A patch of protein surface that mixes leucines and a tryptophan with glutamines and exposed backbone poses two chemical problems at once. A partner has to cover the nonpolar groups and also give the polar ones something in return for the water they lose. The patch here belongs to a DNA-binding MerR transcriptional regulator from Comamonadaceae, and its partner is a helical minibinder of 92 residues. All structures and effects on binding described here are inferred by computation, not observed.

Target sequence: MRIGELARRTGTTPKALRLYEARGLLGTVARAGSYRQYGEQDVVQVQLIRQAQALGFRLSQLDGLNALHTPAGWTHIATLVATRRAAVARELERLQALAHELATLEAQLHTCDSHPLHLPCAA

Starting binder: GRARELREFIRFFEERMRAARRARRENDDPRLRRIERRLRRLIREARRALARAERGEGGGDDEEADRAINYFSAELFQVNQSLILILFEMAR

In the starting model, the binder's third helix lays F77, Q81, I84, L85 and F88 along the target, and its N80 hydrogen-bonds to the backbone of target L68. From the first helix, F12 and R16 reach the target's P71 and W74. Each mutant is compared with the template, the best design up to that point, and edits always refer to the binder.

Q81S scores below the template. The glutamine, on the third helix, hydrogen-bonds to the target's Q45 and the backbone of Q41 while resting against V44 and L68. Serine keeps only a hydrogen bond to Q41, so it is probably too short to serve both polar and nonpolar neighbours.

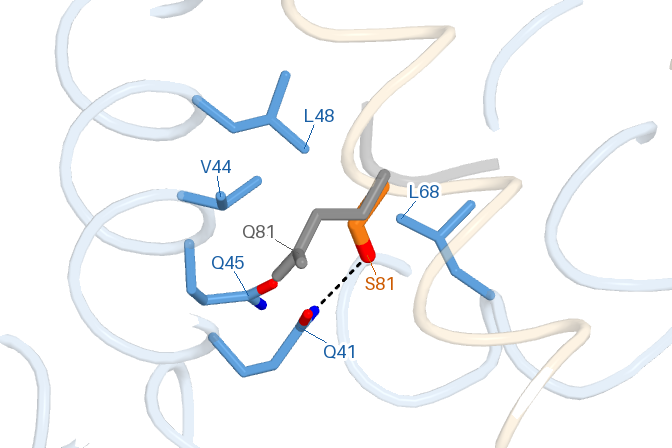
Q81S near target Q41, V44, Q45 and L68, with the old side chain gray, the new one orange and the target's residues blue. Dashes in these pictures mark polar contacts in a single prediction; only those that persist from model to model count as bonds in the text.

One turn along, L85Q also falls below the template. Leucine lies against the target's Q47, L48 and Q51; glutamine keeps L48 and forms a hydrogen bond to Q47. The binder's Q81 and R92 each lose a hydrogen bond, however, and the new one apparently cannot repay these losses and the reduced nonpolar cover.

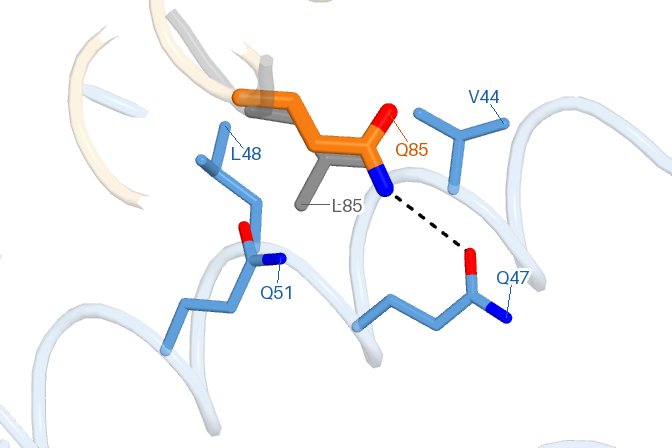
L85Q beside target V44, Q47, L48 and Q51.

With I84L, the mutant scores above the template and replaces it. Both isomers sit among the target's L48, L68, W74 and I77, so the contacts alone do not explain the gain. Leucine branches one carbon farther from the backbone and is generally more comfortable in a helix, and either property could help in this hydrophobic pocket.

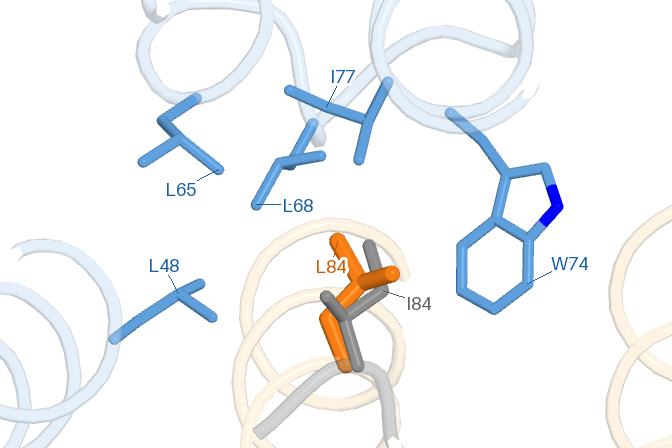
I84L among target L48, L65, L68, W74 and I77.

E89L scores level with the template and is not kept. Near the end of the third helix, either side chain leans on the target's Q51. Exchanging a charge for a hydrocarbon seems to matter little at this edge.

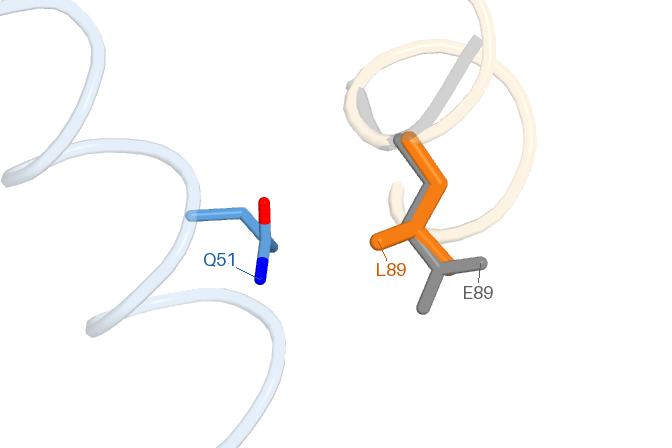
E89L next to target Q51.

Together, A19L and Q78T score above the template, and both are carried forward. On the first helix, alanine has no lasting contact with the target, whereas leucine reaches W74, which the binder's L87 now meets too. On the third, threonine hydrogen-bonds to the target's Q41, which glutamine only grazes. Fuller cover of the indole and the new polar contact are both plausible causes, and this mutant cannot separate them.

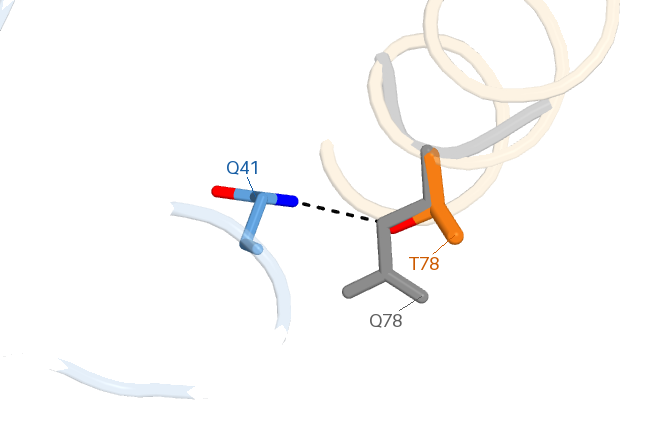
Q78T next to target Q41.

The pair R16F and T78Q scores below the new template. Phenylalanine lies on the target's W74 as arginine does, and the restored glutamine here hydrogen-bonds to Q41 as threonine does. Elsewhere contacts are both gained and lost, with the binder's L85 leaving target V44 and its F88 leaving I77. The helix may be seated differently, but neither edit can be singled out.

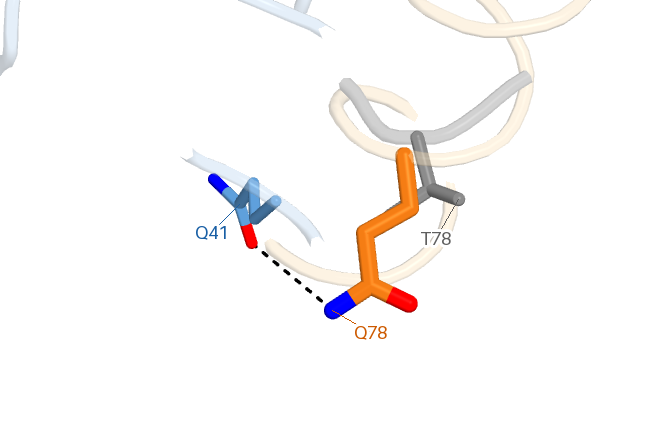
T78Q next to target Q41.

F77L yields a mutant that scores below the template. The phenyl ring spans the target's Q41 and the loop residues L68 and H69, while leucine reaches only the loop. The binder's Q81 also loses its bond to the Q41 backbone and its packing against Q45 and L68. Despite small gains along the loop, this suggests that the broad ring helps hold its neighbour in place.

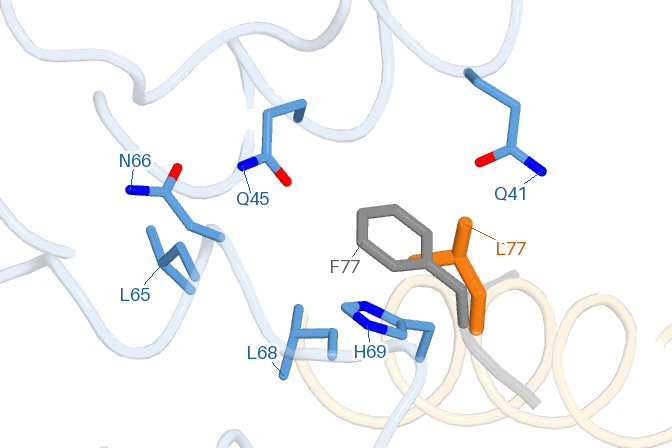
F77L among target Q41, Q45, L68 and H69.

Combining S82N with L87I leaves the mutant on a par with the template, which stays. Residue 82 only brushes the target's V44 in either form, and isoleucine touches W74 as leucine does. Both third-helix positions appear to tolerate these modest changes.

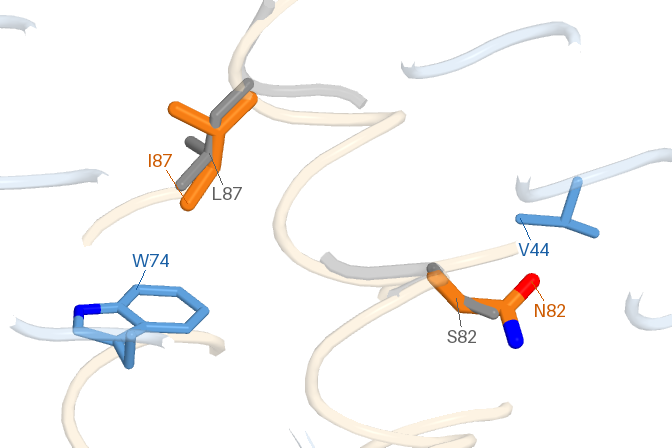
L87I and S82N with target W74 and V44.

L84Y scores far below the template. Tyrosine keeps all four of leucine's partners and adds hydrogen bonds to the backbone of the target's W74 and A78. Yet the binder's L87 comes off W74, and its F88 trades target I77 for V81. The larger ring probably crowds the pocket and displaces its neighbours, at a cost the added bonds do not cover.

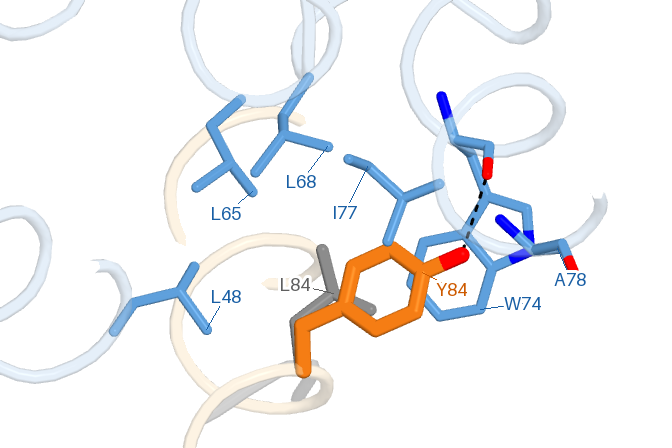
L84Y among target L48, L68, W74, I77 and A78.

For E89T, the result is about even with the template, and the edit is dropped. The shorter threonine hardly reaches the target's Q51, and the binder's L87 slips off W74, without evident cost. As with leucine here, position 89 seems to contribute little.

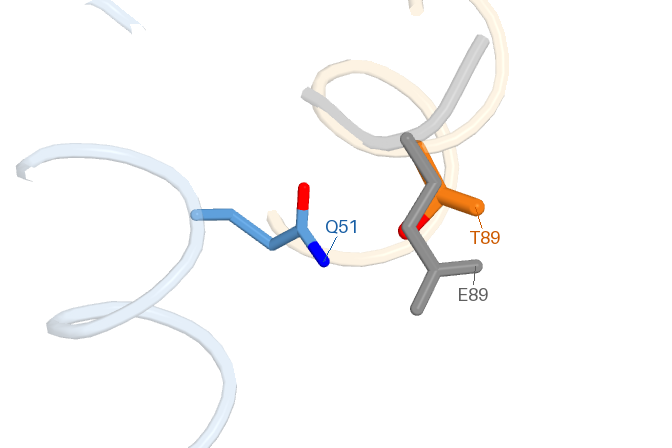
E89T next to target Q51.

Reverting the pocket residue, L84I, scores below the template. Its four target partners are again unchanged, but the binder's L85 loses V44, L87 loses W74, and F88 shifts from I77 to V81. Leucine now comes out ahead in two backgrounds, which supports the inference that side-chain shape matters here even at constant size.

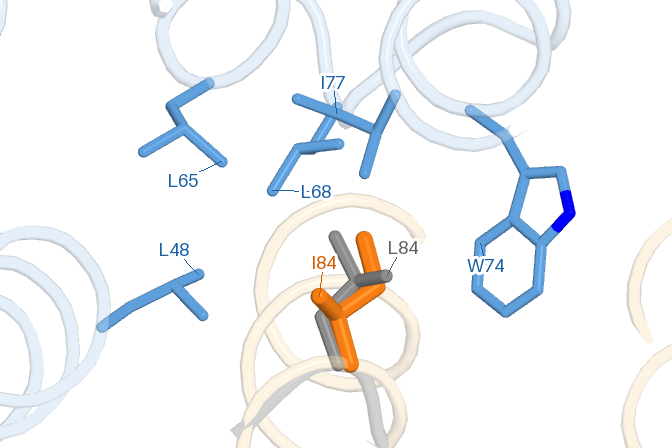
L84I among target L48, L65, L68, W74 and I77.

T78A with R92S scores much the same as the template, and neither is adopted. Alanine gives up the hydrogen bond to the target's Q41. At the binder's C-terminus, serine keeps a hydrogen bond to Q51 but lacks arginine's reach across A54 and L55. Unless the edits offset each other, these peripheral contacts look dispensable.

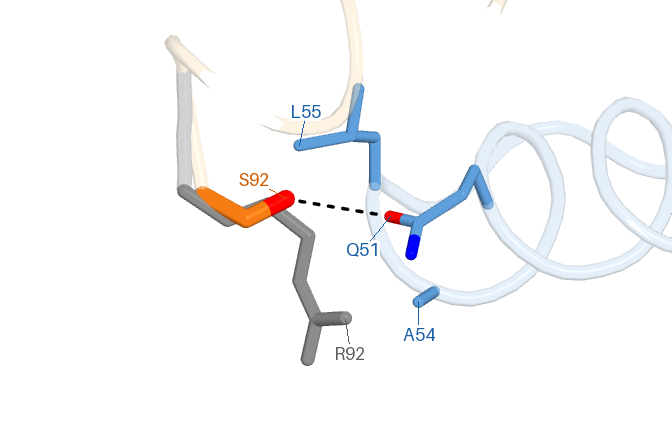
R92S near target Q51, A54 and L55.

The mutant carrying L19I and F77I lands far below the template. Residue 19 still touches the target's W74, but isoleucine at 77 retains only H69 of the ring's three partners. The binder's L76 loses H69, and Q81 again loses its bond to the Q41 backbone. The resemblance to F77L points toward position 77, although L19I may share the cost.

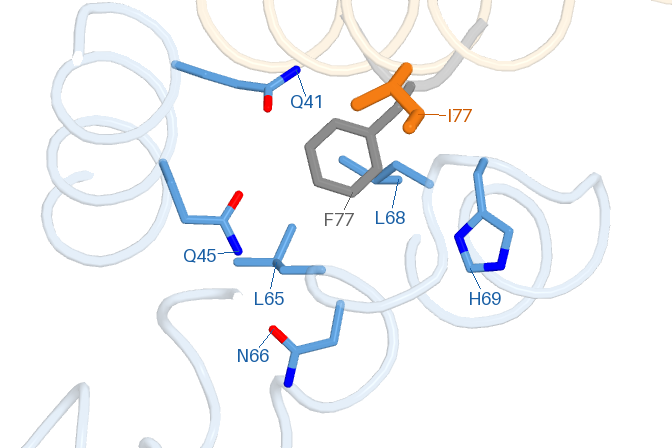
F77I among target Q41, Q45, L68 and H69.

F88R scores far below the template. Phenylalanine, near the end of the third helix, sits among the target's L48, Q51, A52, L55 and I77. The arginine mutant cannot be placed reliably, so its contacts are unknown. A charged group would presumably be expensive to bury in such nonpolar surroundings.

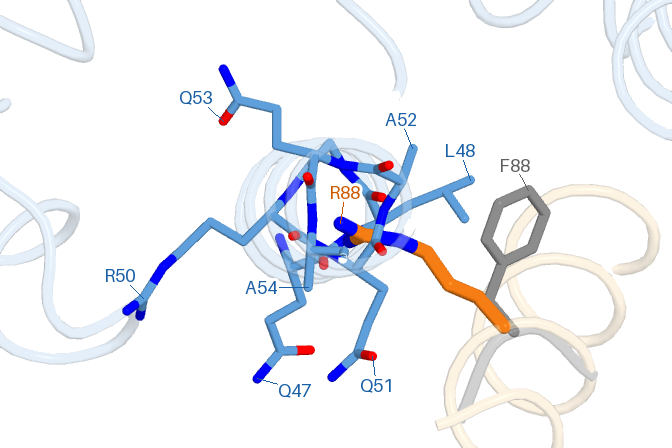
F88R laid onto the earlier design's pose, near target L48, Q51, A52 and A54.

Paired with L83M, L84Y again scores far below the template. Methionine meets the target's W74 as leucine does, while tyrosine makes the same backbone hydrogen bonds and accompanies the same shifts of binder L87 and F88. Since L84Y alone fares similarly, it is the likely cause, and methionine offers no rescue.

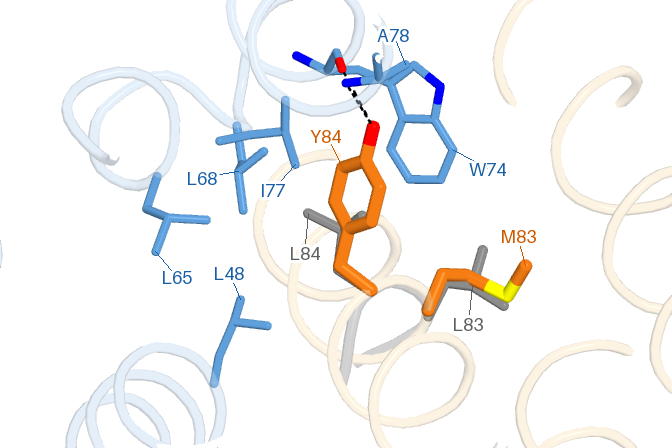
L84Y and L83M with target L48, L68, W74, I77 and A78.

F77Y and L84E together put the mutant far below the template. No dependable binding arrangement emerges to compare with the old contacts at the target's loop and pocket. A carboxylate among the target's L48, L68, W74 and I77 is the more obvious chemical liability, but the added hydroxyl at binder position 77 is never tested alone.

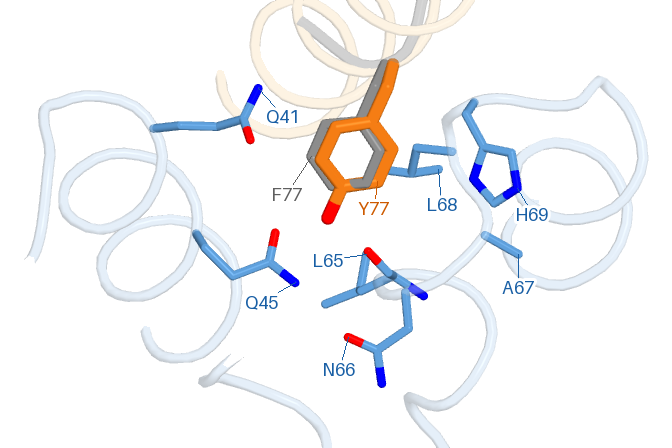
F77Y laid onto the earlier design's pose, near target Q41, Q45, L68 and H69.

T78L scores alongside the template and is set aside. Leucine replaces the hydrogen bond to the target's Q41 with simple packing against it. That bond therefore seems unnecessary, which hints that A19L matters in the earlier paired gain, without proving it.

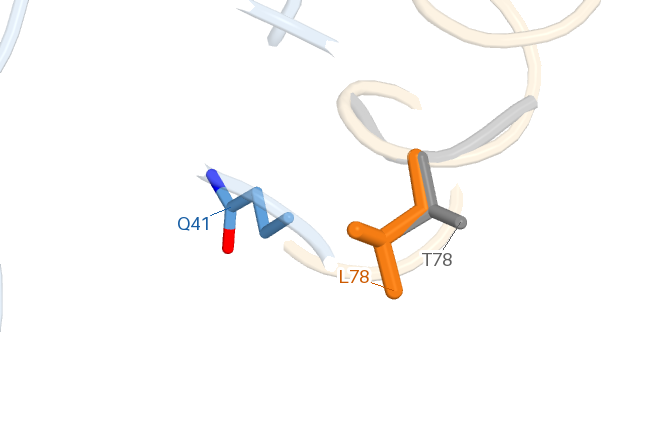
T78L next to target Q41.

S82K scores neither clearly above nor below the template, which is retained. Lysine, like serine, scarcely meets the target's V44, and its charge can probably stay in water.

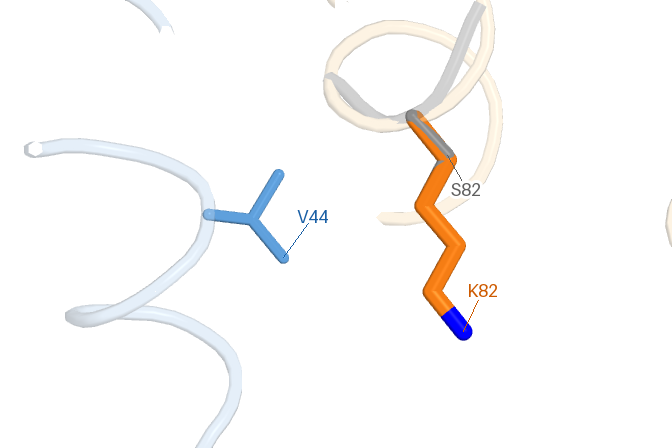
S82K next to target V44.

The best design overall carries A19L, Q78T and I84L. It scores far above the starting binder, and its interface is predicted with confidence.

Final binder: GRARELREFIRFFEERMRLARRARRENDDPRLRRIERRLRRLIREARRALARAERGEGGGDDEEADRAINYFSAELFTVNQSLLLILFEMAR

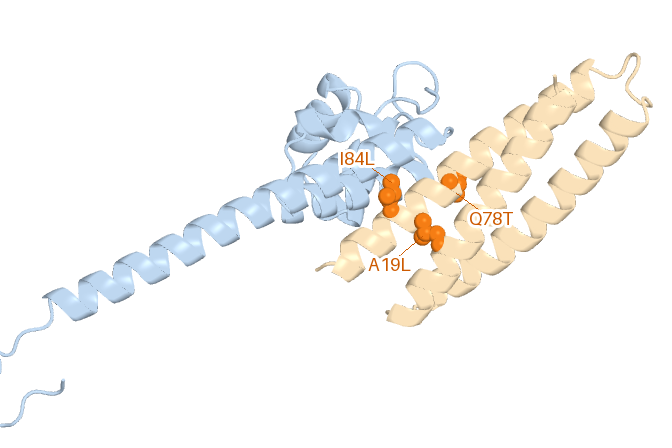
The whole final complex, with the target pale blue, the binder pale orange and the side chains that differ from the start as orange spheres.

For this target, the predictions favor a helix with a closely fitted nonpolar face. Binder position 84 does best with leucine in the pocket formed by the target's L48, L68, W74 and I77. Phenylalanine is preferred at 88, against target L48, A52 and L55, and at 77, bridging Q41 and the loop. Leucine suits 85, and glutamine at 81 has the length to combine packing with hydrogen bonds. The binder's N80 bond to the L68 backbone is present in both the starting and final models but goes untested. Covering target W74 with leucine at 19 appears helpful, although that edit is never isolated.

Binder positions 78, 82, 89 and probably 92 allow more freedom. The predictions disfavor tyrosine or isoleucine at 84, smaller aliphatic residues at 77, serine at 81, glutamine at 85 and charge in the nonpolar core. An extra hydrogen bond is a poor trade here when it disturbs the surrounding fit.